# Reading a nanobody interface on a DUF982 protein

The target was a DUF982 domain-containing protein from the Rhizobium/Agrobacterium group, and the binder was a nanobody of 124 residues.

Target sequence: MMSDVTEANEALWSAPVRVRVGYGFPETIRGPREALEYLKWRWPVREGTYYIKALKECAACLQRRLPLEKVRETFVLASIEAKMLS

Starting nanobody: DVQLVESGGGLVQPGGSLRLSCAASGRTSDIYLMGWFRQAPGKEREFIGAINWRSGKTYYAVSEKGRFTISRDNSKNTLYLQMNSLRPEDTAVYYCAALLFYWDSSGYVDRLYWGQGTLVTVSS

The site centred on a target helix carrying R72, E73, V76, L77 and I80. Around it lay helical Y50, strand residues V17 and R18, and loop residues S14, A15, P16, K83 and L85. The nanobody met this surface with its three binding loops, CDR1 to CDR3, and part of its framework.

Every structure and binding outcome here was computed, not measured. Residues are numbered sequentially along each chain, without an antibody numbering scheme. All mutations were in the binder, and each mutant was made from, and compared with, the best design so far.

## 1. L33I/D110G

Put simply, L33I/D110G was predicted to make the binder stick less tightly. L33 in CDR1 had grazed target V76 and I80, and D110 in CDR3 had grazed target R18 and L85. The mutant could not be placed reliably on the target. Such light contacts did not explain the loss, and neither mutation could be blamed alone.

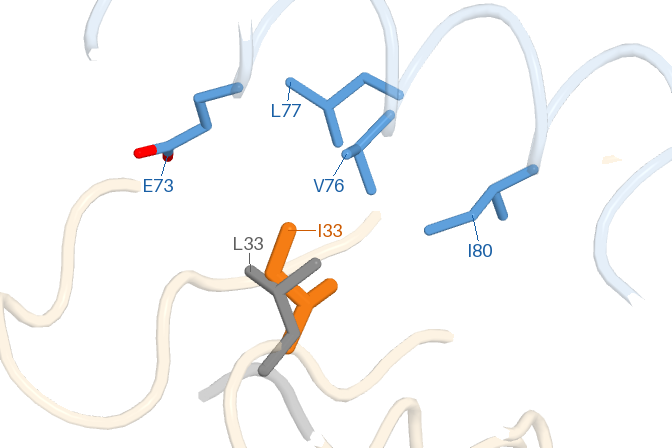
L33I is shown with the old side chain in gray, the new one in orange, and target E73, V76, L77 and I80 in blue. Throughout, dashed lines are the polar contacts of just the one model drawn; the discussion ignores those that don't recur across predictions.

## 2. Y108E

Y108E was modelled as a looser binder than the starting design. The CDR3 tyrosine had rested against target A15, whereas the mutant had no dependable binding position. A charged carboxylate was probably a poor partner for alanine's nonpolar methyl group.

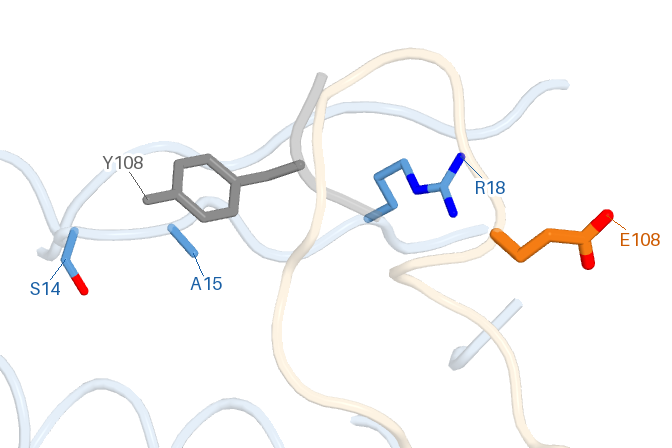
Y108E is laid onto the earlier design's pose, beside target S14, A15 and R18.

## 3. F101E/L112I

In this model, F101E/L112I appeared to leave the nanobody better at binding. In CDR3, F101 had packed against target R72, and E101 formed a salt bridge with it instead. Binder residue 112 only brushed target L85 and S86 before and after, while binder W103 gained packing on target A15.

The new charge pair was the likeliest explanation, although neither mutation was tested alone. Both were carried forward.

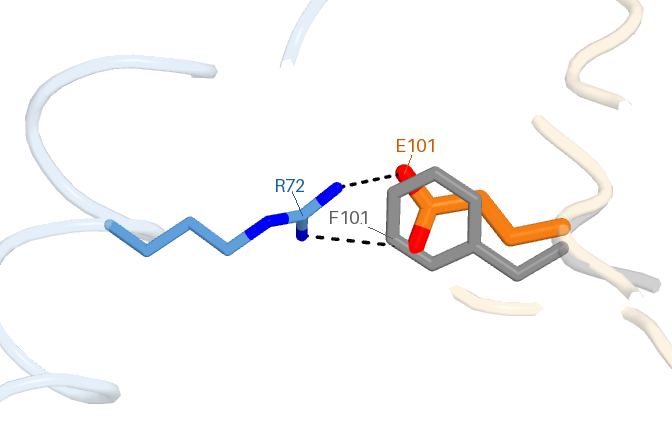
F101E is shown with target R72.

## 4. N52P

Predicted binding after N52P was worse than that of the best design so far. N52 in CDR2 had hydrogen-bonded to target E73; proline, which has no hydrogen to donate, merely lay against it.

Nearby, binder Y32 lost its hold on E73 and bonded to target R72 instead. New contacts from binder L33 to target I80 and binder S55 to E73 apparently did not compensate.

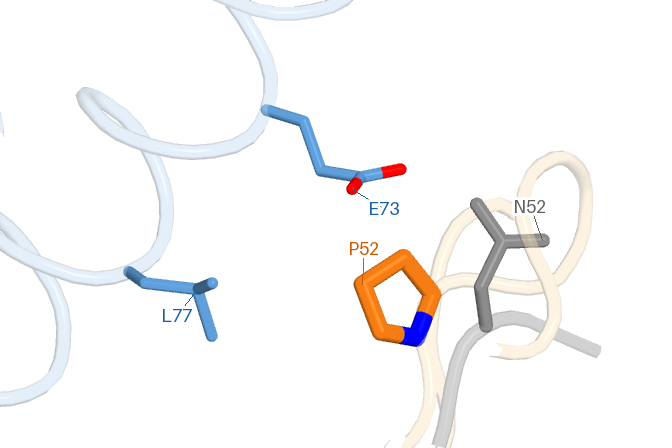
N52P is shown beside target E73 and L77.

## 5. Y108I

The Y108I mutation hurt predicted binding. In the best design so far, Y108 packed on target A15 and P16 and hydrogen-bonded to target R72 and, through backbone, to R18. Isoleucine kept the packing but neither bond. This mutant alone could not show whether the missing bonds or the missing ring mattered.

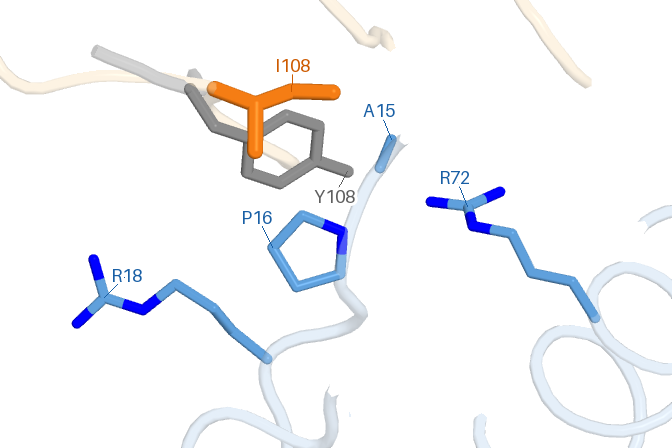
Y108I is shown among target A15, P16, R18 and R72.

## 6. N52H/Y59S

N52H/Y59S was expected to weaken binding greatly. Both original CDR2 residues had hydrogen-bonded to target E73, and Y59 had also lain against target Y50, E73 and L77. No convincing complex emerged. Serine was probably too small to replace the ring, and histidine may have fitted poorly, but their effects could not be separated.

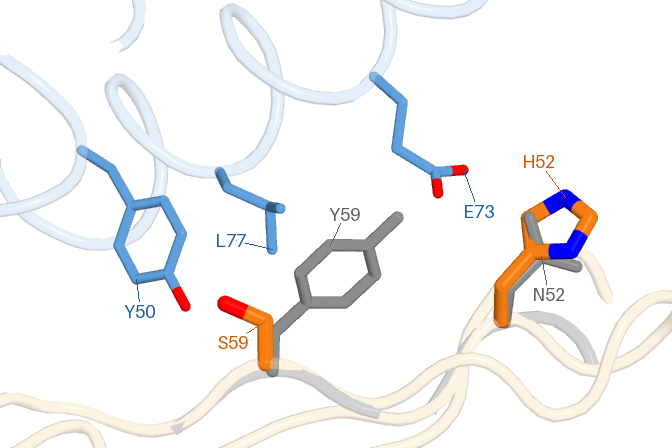
N52H/Y59S is superimposed on the earlier design's pose, with target Y50, E73 and L77.

## 7. Y59I

Put simply, Y59I made the modelled binder stick far less tightly, and its position on the target became uncertain. With binder N52 intact, this mutant isolated position 59. Hydrophobicity alone seemed insufficient: isoleucine offered neither a flat ring for target Y50 and L77 nor a hydroxyl for E73.

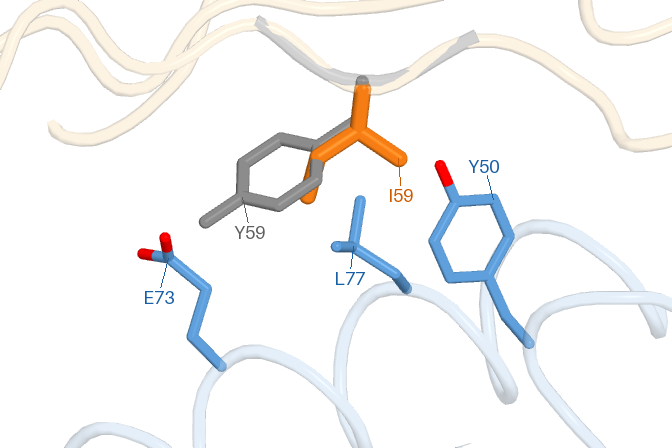
Y59I is laid onto the earlier design's pose, near target Y50, E73 and L77.

## 8. Y32Q

Y32Q was computed to bind far more loosely than the best design so far. Y32 in CDR1 had hydrogen-bonded to target E73 and packed against E73 and V76. The mutant had no reliable pose. Glutamine can donate hydrogen bonds, so the loss suggested that tyrosine's reach or rigid packing surface also mattered.

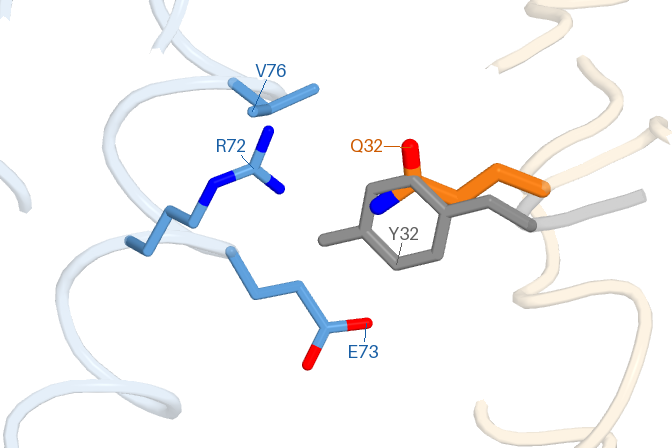
Y32Q is shown with target R72, E73 and V76.

## 9. Y108F

In this model, Y108F appeared to leave the nanobody better at binding, and it was carried forward. Phenylalanine kept the packing on target A15 and P16 while giving up the hydrogen bonds to target R18 and R72.

Isoleucine had lost the same bonds and fared worse, which pointed to the aromatic ring as the useful feature. The contacts did not explain why removing the hydroxyl helped.

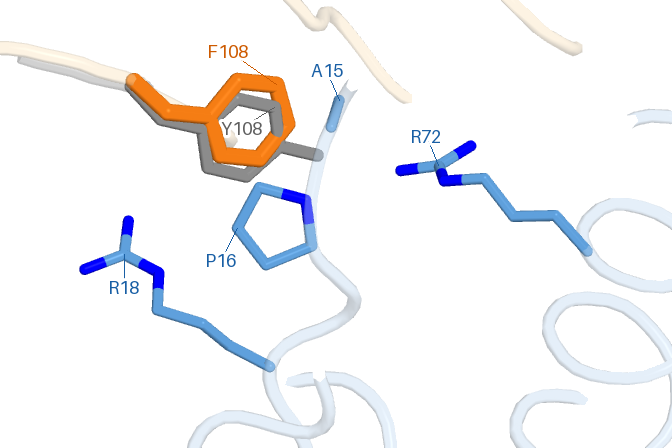
Y108F is shown among target A15, P16, R18 and R72.

## 10. W103Q

Modelled binding after W103Q was worse than that of the best design so far. The CDR3 tryptophan had leaned on target A15, whereas glutamine made no lasting contact with the target. A smaller, flexible, polar side chain presumably covered this nonpolar spot less well.

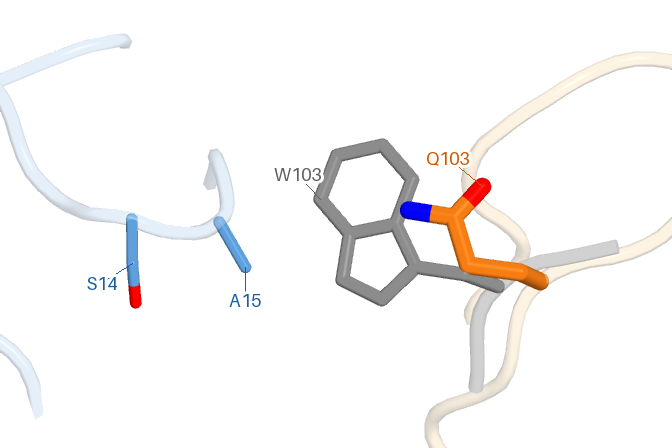
W103Q is shown beside target S14 and A15.

## 11. Y32D

The Y32D mutation badly hurt predicted binding and left no well-defined complex. Aspartate lacked the ring that had covered target V76, and it replaced a hydrogen-bond donor to target E73 with a negative charge. Repulsion may have contributed, although neutral glutamine had also fared very poorly.

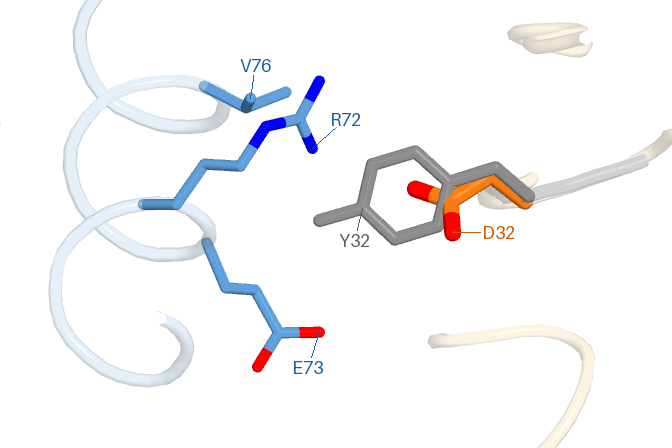
Y32D is shown with target R72, E73 and V76.

## 12. N52K/F108N

N52K/F108N was expected to weaken binding sharply. It removed both the amide that bonded to target E73 and the ring that covered target A15 and P16, and the binder could no longer be placed with confidence. Lysine might in principle pair with E73, but any such attraction did not rescue this combination.

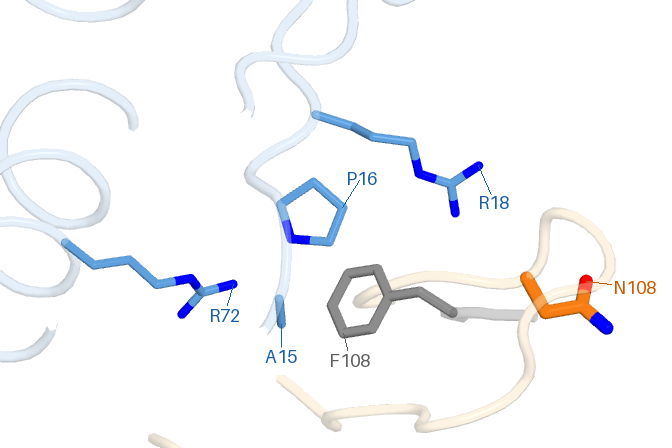
F108N is superimposed on the earlier design's pose, with target A15, P16, R18 and R72.

## 13. W103Y/I112T

Put simply, W103Y/I112T was predicted to loosen the binder's grip. In CDR3, Y103 exchanged tryptophan's packing on target A15 for a hydrogen bond to the backbone of target S14. T112 lost isoleucine's faint contact with target S86. The new bond may not have repaid the lost nonpolar contact, though either mutation could have been responsible.

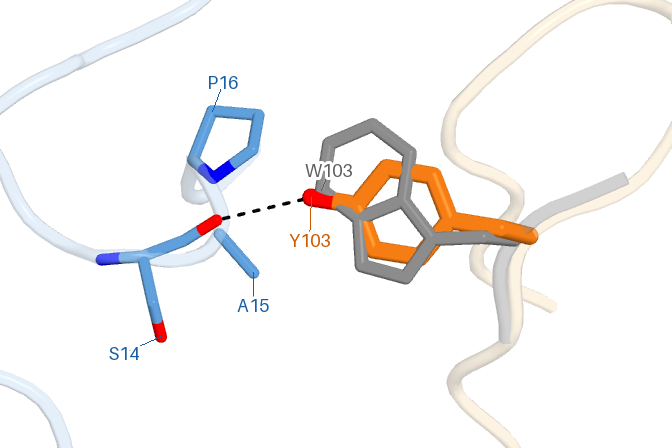
W103Y is shown beside target S14, A15 and P16.

## 14. A50S/N52S

A50S/N52S was modelled as much looser than the best design so far, with no settled pose. In CDR2, A50 had lightly touched target L77, and N52 had bonded to target E73. Serine may have been too short at 52, or unfavorably polar beside the leucine at 50; the pair did not distinguish these possibilities.

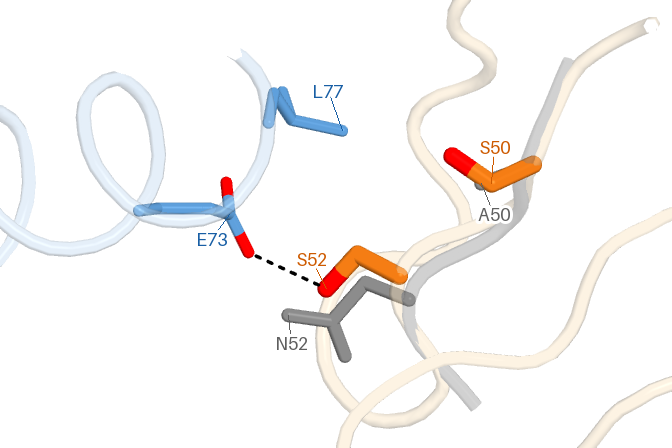
A50S/N52S is shown with target E73 and L77.

## 15. F108M

In this model, F108M appeared to leave the nanobody worse at binding. Methionine still lay against target P16 but no longer against A15. Together with the isoleucine result, this suggested that a flat ring covered the two residues better than a branched or flexible hydrophobic chain.

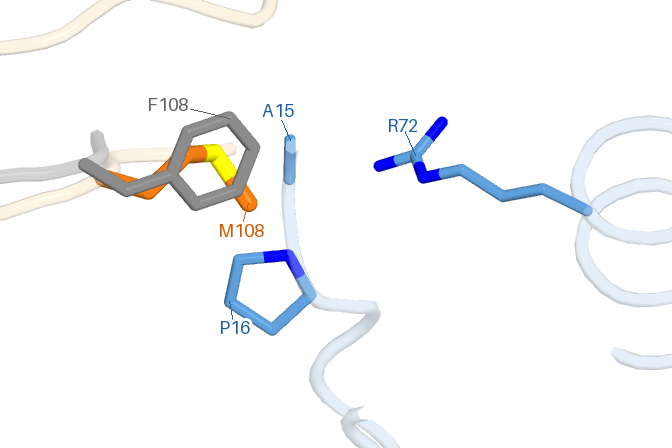
F108M is shown near target A15, P16 and R72.

## 16. Y32R

Computed binding after Y32R was far worse than that of the best design so far. Arginine lost tyrosine's contacts with target E73 and V76 and sat close to target R72, where the like charges probably repelled. Binder F47 gained packing on target Y50, but this did not offset the loss. With amide, acid and base all faring badly, the missing tyrosine was the simplest shared explanation.

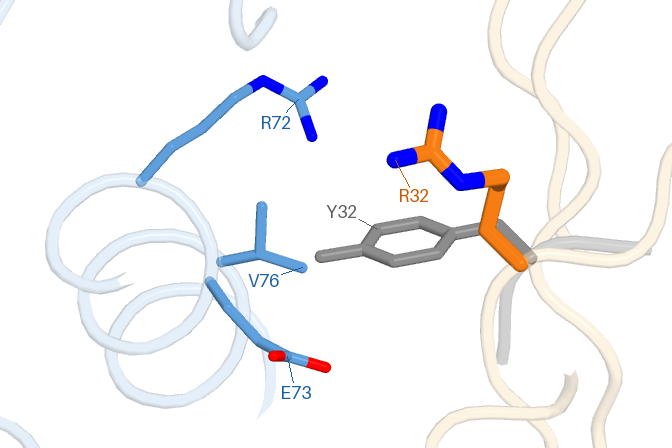
Y32R is shown with target R72, E73 and V76.

## 17. D110Q

The D110Q mutation helped predicted binding and was carried forward. In the best design so far, D110 in CDR3 had packed against target R18 and formed a salt bridge with it. Glutamine instead hydrogen-bonded to the R18 backbone and nestled against target V17 and L85. In the binder's framework, R45 gained a backbone hydrogen bond to target K83, and F47 gained packing on target Y50.

Charged groups pay a price for shedding water, so a longer, neutral side chain that combined packing with a backbone bond was plausibly worth more than the salt bridge.

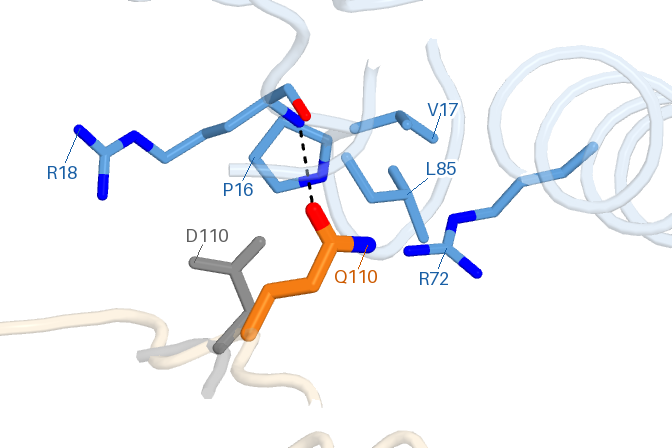
D110Q is shown among target P16, V17, R18, R72 and L85.

## 18. L33R/L99V

L33R/L99V was expected to weaken binding severely. L33 in CDR1 had skimmed target E73, V76, L77 and I80, while L99 in CDR3 had packed against target L85. The mutant gave no trustworthy arrangement. Arginine may have crowded a largely nonpolar helix face, and valine may have fallen short of L85, but neither was tested alone.

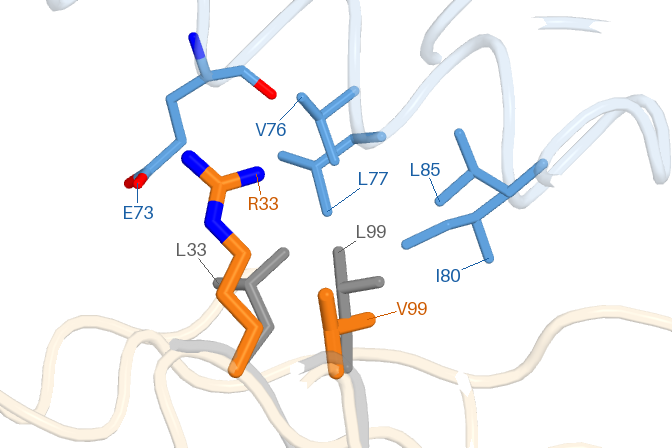
L33R/L99V is laid onto the earlier design's pose, with target E73, V76, L77, I80 and L85.

## The best design and what the target favored

Mutant 17 was the best design overall, carrying F101E/Y108F/D110Q/L112I. It was predicted to bind far better than the starting nanobody, with a confidently modelled interface.

Final nanobody: DVQLVESGGGLVQPGGSLRLSCAASGRTSDIYLMGWFRQAPGKEREFIGAINWRSGKTYYAVSEKGRFTISRDNSKNTLYLQMNSLRPEDTAVYYCAALLEYWDSSGFVQRIYWGQGTLVTVSS

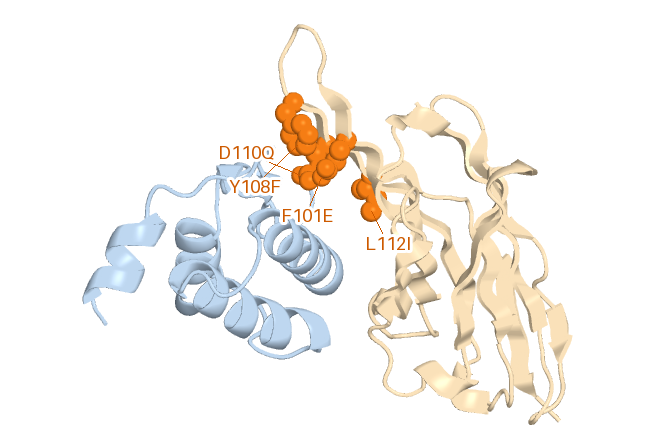
The final complex is shown with the target in pale blue, the binder in pale orange, and the side chains that differ from the start as orange spheres.

On the helix, the predictions favored binder tyrosines at 32 and 59, each combining ring packing with a hydrogen bond to target E73. Asparagine at 52 bonded to the same glutamate, and every mutant replacing it fared worse, although only proline was tested alone.

In CDR3, they favored tryptophan at 103 and phenylalanine at 108 over the target's A15 and P16 patch, and glutamine at 110 against target V17, L85 and the R18 backbone. Glutamate at 101, facing target R72, was favored together with I112. The best design also kept L33 and L99, along with framework contacts never tested by mutation, including F37 and F47 on target I80 and E44 paired with target K83.

The predictions argued against replacing either tyrosine at 32 or 59, giving up the rings at 103 or 108, or bringing positive charge close to target R72. Overall, they favored aromatic cover for the target's nonpolar patches and well-placed neutral hydrogen-bond donors around its E73.